The target is an HTH bat-type domain-containing protein from the TACK group: MIEALLNIRIPELWVTPVTEEFDVEVSCQIGGYSTKAGWGSVTMKGEDGILDLAINKIRDHPSVGGVTVKARQPGSITFIVDVVKCRACEVLMKAKAFMVFPVSIHNGRMKWLLITDNNPTVGKIFDDLEKCSCNVRIERVTSFGGKGILTERQEELIRVALSSGFFDFPRKIGTIELARKLGISVSTLSEVLRATQRRIFAEYLHS

The starting design is a 73-residue minibinder: GIEEVKKQLEEAAEEFVKENIPYIPMNLILYQLPKAVAAADVLDANGVPEEDKGELADFGMDKYDEVLAEALS

The site combines a hydrophobic surface, including target Phe98, Phe167, Leu193 and Phe201, with polar groups on Arg171, Thr175, Ser187 and Arg194. The binder's second and third helices make most of the contacts. All structures and binding outcomes here are computed predictions, not assay measurements. Each trial alters the best design so far, called the parent.

Trial 1, p.Asp44Glu, is expected to leave affinity about the same. Either acid in the binder's second helix forms a salt bridge with target Arg194. The longer glutamate also approaches the like charge of target Glu191, which may offset new packing elsewhere. The parent stays.

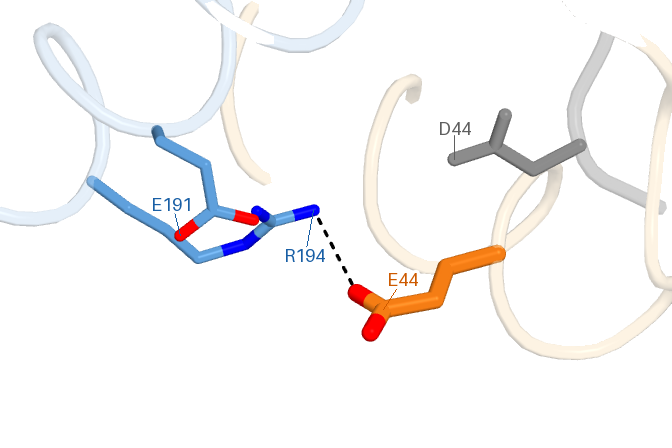
The p.Asp44Glu change beside target Glu191 and Arg194, with the old side chain gray, the new one orange and target residues blue. Only one of the repeated predictions is pictured each time, with dashes for its possible hydrogen bonds; the text goes by what most predictions agree on, which may be fewer bonds.

In trial 2, p.Ile24Val + p.Asp65Glu is expected to make little difference. Valine gives up a faint first-helix contact with target Gly32 and Trp39. Glu65, in the third helix, still lies against target Phe169 and now reaches Pro170 and forms a salt bridge and backbone hydrogen bond with Arg171. These added contacts bring the pair no net gain, and it is dropped.

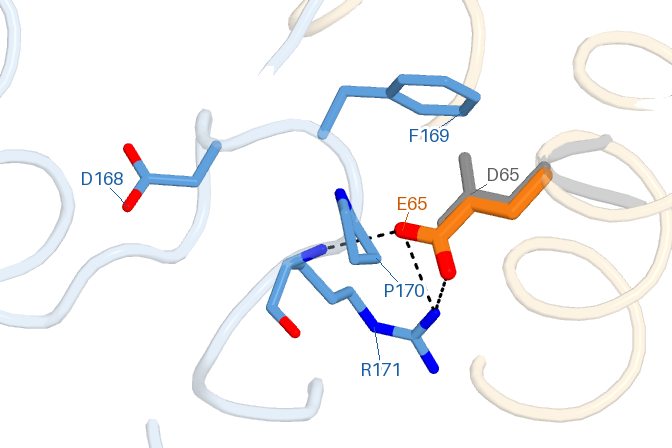
The p.Asp65Glu change near target Phe169, Pro170 and Arg171, with the old binder overlaid on the new pose.

Trial 3 makes p.Asp41Trp + p.Ser73Gln, which is expected to hurt. The variant has no reliable placement on the target and is discarded. Binder Ser73 has no lasting contact, whereas Asp41 pairs with target Arg194. Trading that charge for a bulky neutral ring is the likelier cause, though neither change is tested alone.

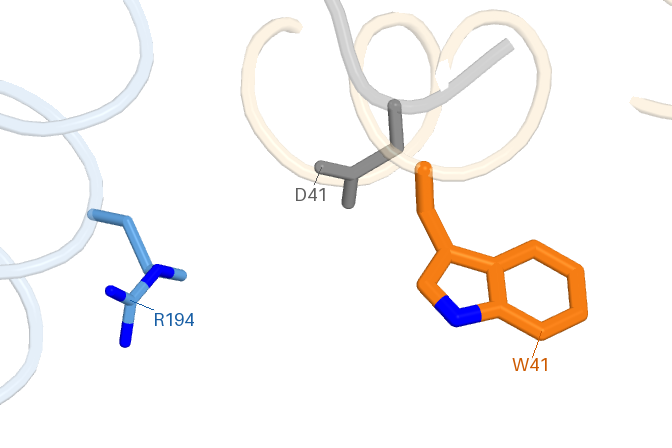
The p.Asp41Trp change beside target Arg194.

With p.Gln32Leu + p.Asp58Gln, trial 4 is expected to reduce affinity, and its binding mode is uncertain. In the parent, which stays, Gln32 rests on target Phe167. Asp58, in the third helix, forms a salt bridge with target Arg171 and hydrogen bonds to both the backbone and side chain of Thr175. Glutamine is longer and uncharged, so it may be unable to maintain this network.

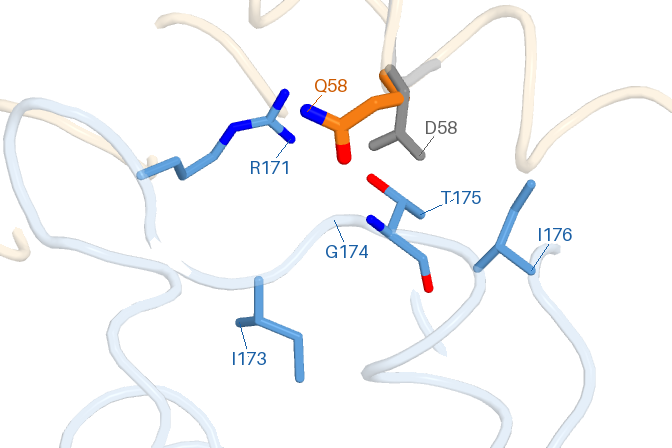
The p.Asp58Gln change near target Arg171, Gly174 and Thr175, with the variant overlaid on the parent's pose.

Trial 5, p.Ile21Val + p.Glu55Arg, is expected neither to help nor to hurt. Binder residue 21 loses a glancing contact with target Trp39, and residue 55 only grazes target Ile176 with either charge. Both sit at the margin of the interface, which probably explains the tolerance. Neither change is kept.

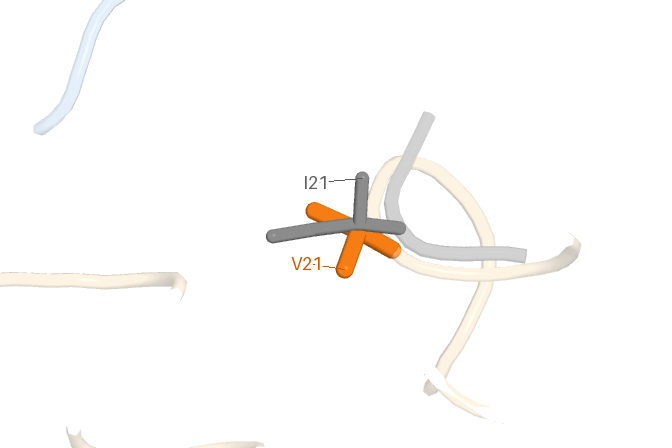
The p.Ile21Val change, with the old binder overlaid on the new pose and no target residue near enough to draw.

Trial 6 pairs p.Ile24Thr + p.Glu50Trp and is expected to hurt. No dependable pose emerges, and the parent stays. Binder Ile24 hardly meets the target, but Glu50 hydrogen bonds to the backbone of target Val186 and Ser187 and to the serine hydroxyl. Tryptophan cannot accept hydrogen bonds as a carboxylate does, a plausible reason for the loss.

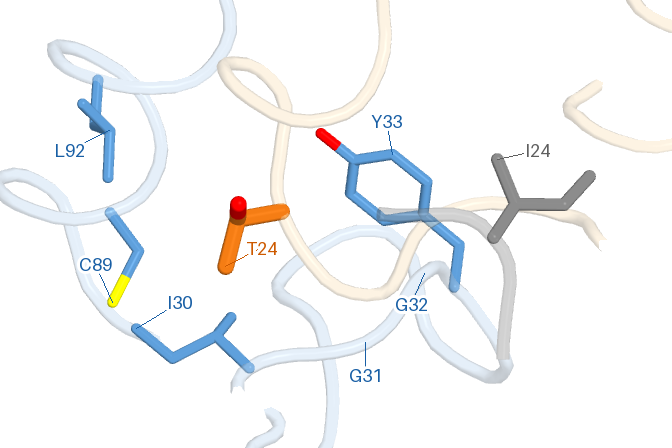
The p.Ile24Thr change near target Gly32, Tyr33 and Leu92, with the variant overlaid on the parent's pose.

Reduced affinity is expected in trial 7, p.Ile24Lys + p.Asp58Glu, which yields no convincing complex and is set aside. Glutamate keeps the charge of binder Asp58, but its extra methylene may push the carboxylate out of register with target Arg171 and Thr175. The new lysine charge at binder position 24 could also contribute.

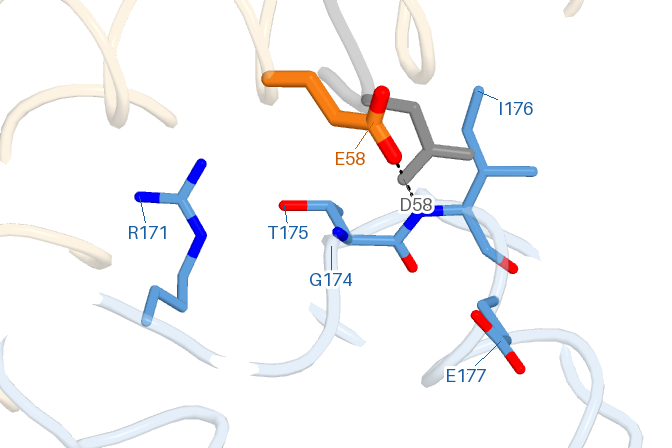
The p.Asp58Glu change among target Arg171, Gly174, Thr175 and Ile176.

Trial 8, p.Gln32Asn + p.Lys53Leu, is expected to leave binding essentially unchanged. Binder Asn32 stays against target Phe167 and adds a hydrogen bond to its backbone. Leu53 covers target Val186 and Ser187 but lacks the lysine's hydrogen bond to that serine. The exchanges may cancel, and the parent stays.

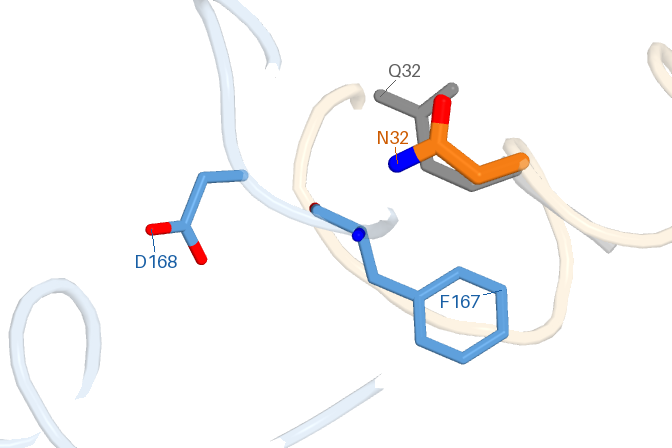
The p.Gln32Asn change beside target Phe167 and Asp168, with the old binder overlaid on the new pose.

In trial 9, p.Ile29His + p.Ala69Glu is expected to enhance affinity. Ile29, early in the second helix, contacts only target Phe98. In a shifted pose, histidine touches both Phe98 and Phe167 and hydrogen bonds to the backbone of target Ala95. A polar ring seems suited to this mix of aromatic side chains and exposed backbone. Binder residue 69 only brushes target Phe169 before and after, so histidine is the likelier contributor. Both changes enter the new parent.

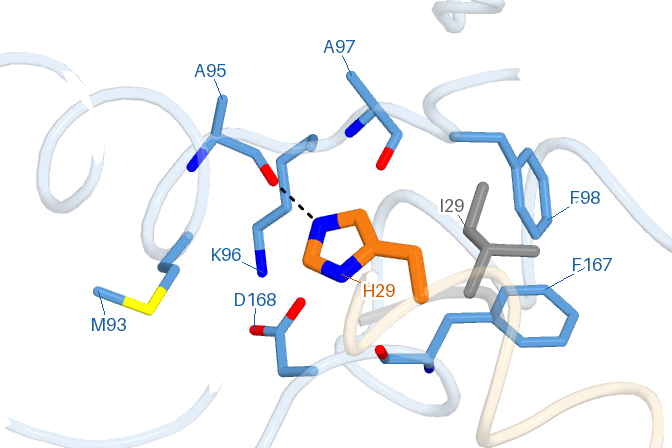
The p.Ile29His change among target Ala95, Phe98 and Phe167.

Trial 10, p.Tyr23Phe + p.Asp58Ala, is expected to hurt badly and is rejected, with no trustworthy pose. Binder Tyr23 only skims target Ile30 and Ser41 in the parent. Alanine at position 58 can supply neither the salt bridge to target Arg171 nor the hydrogen bonds to Thr175, which probably matters more than the missing tyrosine hydroxyl.

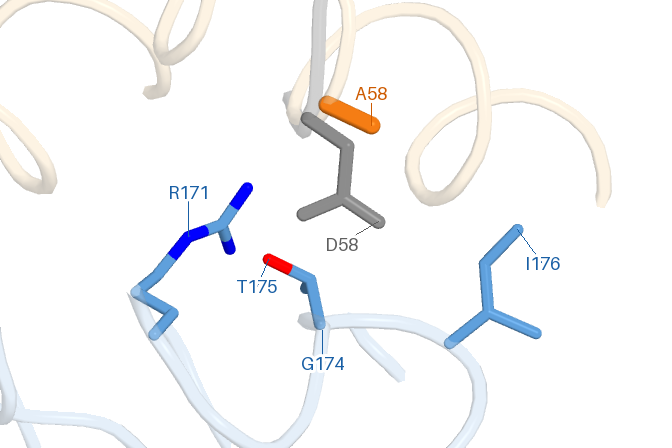
The p.Asp58Ala change near target Arg171 and Thr175, with the variant overlaid on the parent's pose.

For trial 11, p.Pro25Leu + p.His29Pro, a large drop in affinity is expected, and the binder's position becomes uncertain. Pro25 lies only lightly against target Gln29. Proline at binder position 29 removes the ring that contacts target Ala95, Phe98 and Phe167, and either change could disturb the local backbone. The parent stays.

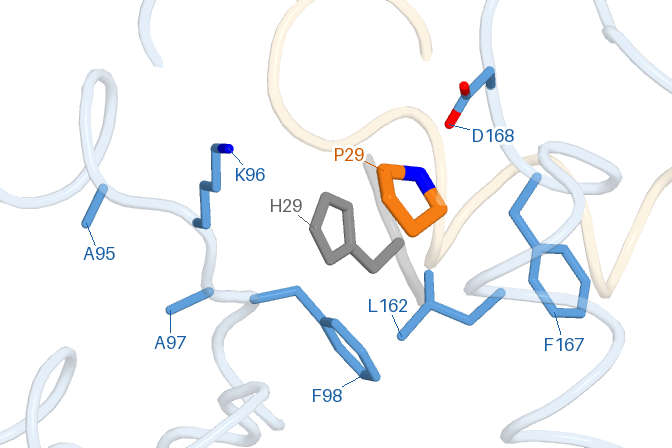
The p.His29Pro change near target Ala95, Phe98 and Phe167.

Trial 12, p.Pro22Ser + p.Glu55Pro, is expected to reduce affinity sharply, and is dropped without a credible pose. Contacts explain little, since binder Pro22 only grazes target Ser41 and Lys70, and Glu55 only Ile176. Position 55 tolerates arginine in trial 5, but proline lacks a backbone NH and may distort the third helix just before Asp58.

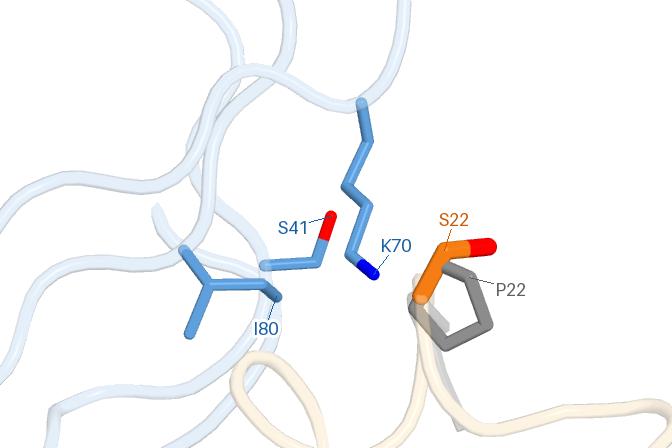
The p.Pro22Ser change near target Ser41, Lys70 and Ile80, with the variant overlaid on the parent's pose.

Trial 13 makes p.Asp58Thr alone and is expected to hurt severely. No well-defined complex remains, so the parent stays. Threonine can hydrogen bond, but it is neutral and branches close to the backbone. Together with the glutamine, glutamate and alanine variants, this isolated change suggests that the pocket at target Arg171 and Thr175 needs both the charge and the short reach of aspartate.

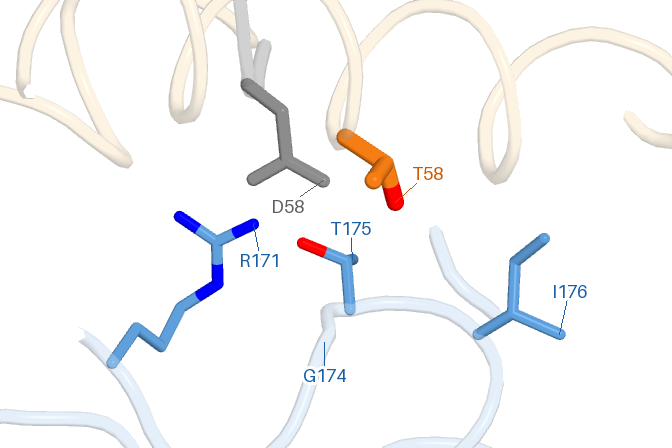
The p.Asp58Thr change among target Arg171, Gly174, Thr175 and Ile176.

Trial 14, p.Ala12Leu + p.Ala40Phe, is expected to enhance affinity greatly. Binder Ala40, in the second helix, scarcely reaches target Ser190 and Arg194. As the pose shifts, phenylalanine settles against target Thr175, Val186, Ser190 and Leu193, apparently filling space that alanine leaves empty. Binder Leu12 makes no sustained target contact, though it could act through the binder's own fold. The pair is carried forward.

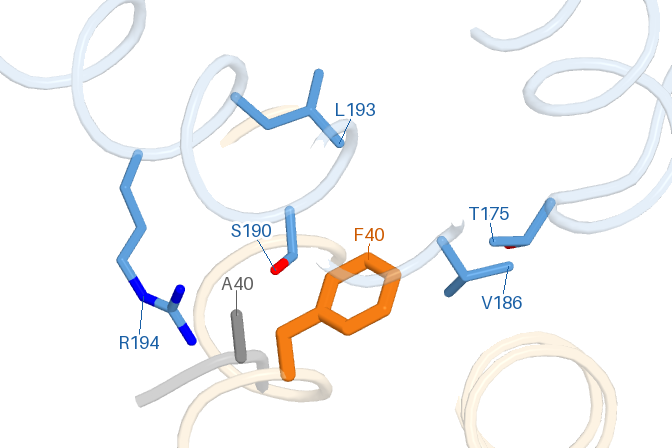
The p.Ala40Phe change among target Thr175, Val186, Ser190 and Leu193.

The single change of trial 15, p.Pro34Gln, is expected to help. Both residues lie against target Phe201, but glutamine restores a backbone NH within the second helix and may let it relax. Nearby, binder Asn27 gains hydrogen bonds to the backbone of target Leu92 and Ala95, while Pro22 and Tyr23 lose contacts. This variant becomes the parent.

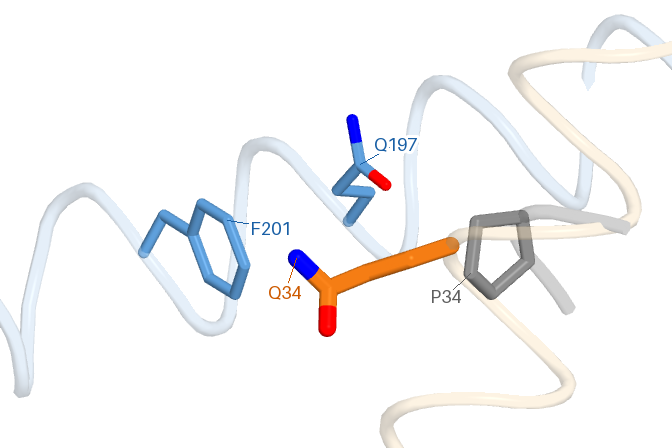
The p.Pro34Gln change beside target Gln197 and Phe201.

Trial 16, p.Gln32Ala + p.Lys63Tyr, is expected to enhance affinity. Binder Ala32 keeps contact with target Phe167 but gives up a hydrogen bond to the backbone of Asp168, and residue 63 has no persistent target contact in either form. Binder Pro22 regains target Trp39 and forms a backbone hydrogen bond with Gly32, while Asn27 loses its recent bonds. The altered side chains' contacts do not explain the gain. Both changes are kept.

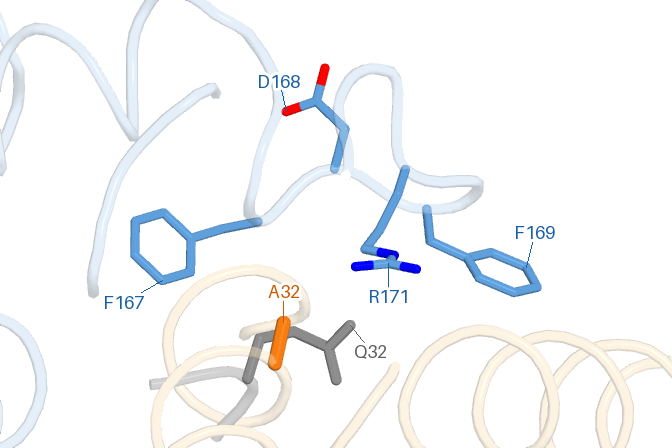
The p.Gln32Ala change near target Phe167, Asp168 and Phe169.

The best design overall is that of trial 16, which has a confidently modelled interface and is expected to bind far better than the start: GIEEVKKQLEELAEEFVKENIPYIPMNLHLYALQKAVAAFDVLDANGVPEEDKGELADFGMDYYDEVLEEALS

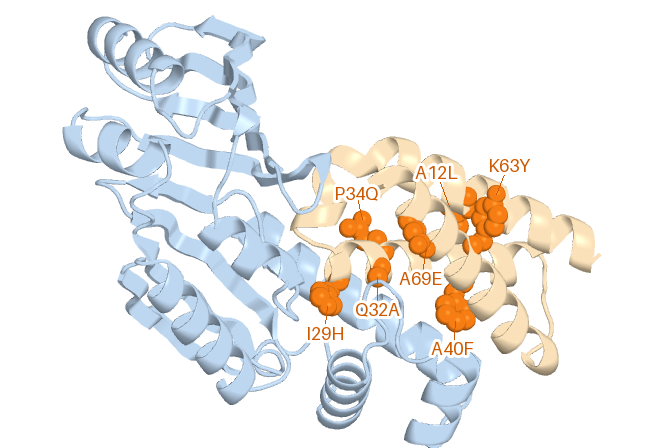
The final complex, with the target pale blue, the binder pale orange and side chains that differ from the start as orange spheres.

For this target, the predictions favor a hydrophobic second helix flanked by precisely placed acids. Binder Leu30, Leu33 and Val37 cover the surface around target Phe98, Leu193 and Gln197. A large aromatic at binder position 40 suits target Val186 and Leu193, and histidine at 29 suits Phe98 and Phe167, though each arrives with a second change. Glutamine is preferred to proline at 34, and alanine suffices at 32.

The firmest preference is for binder Asp58, facing target Arg171 and Thr175. Paired changes also argue for keeping Asp41 against target Arg194 and Glu50 at the backbone of target Val186 and Ser187, while binder position 44 accepts either acid. The predictions discourage replacing these anchors with bulky neutral groups, altering the length or charge of Asp58, or introducing proline into the contacting helices.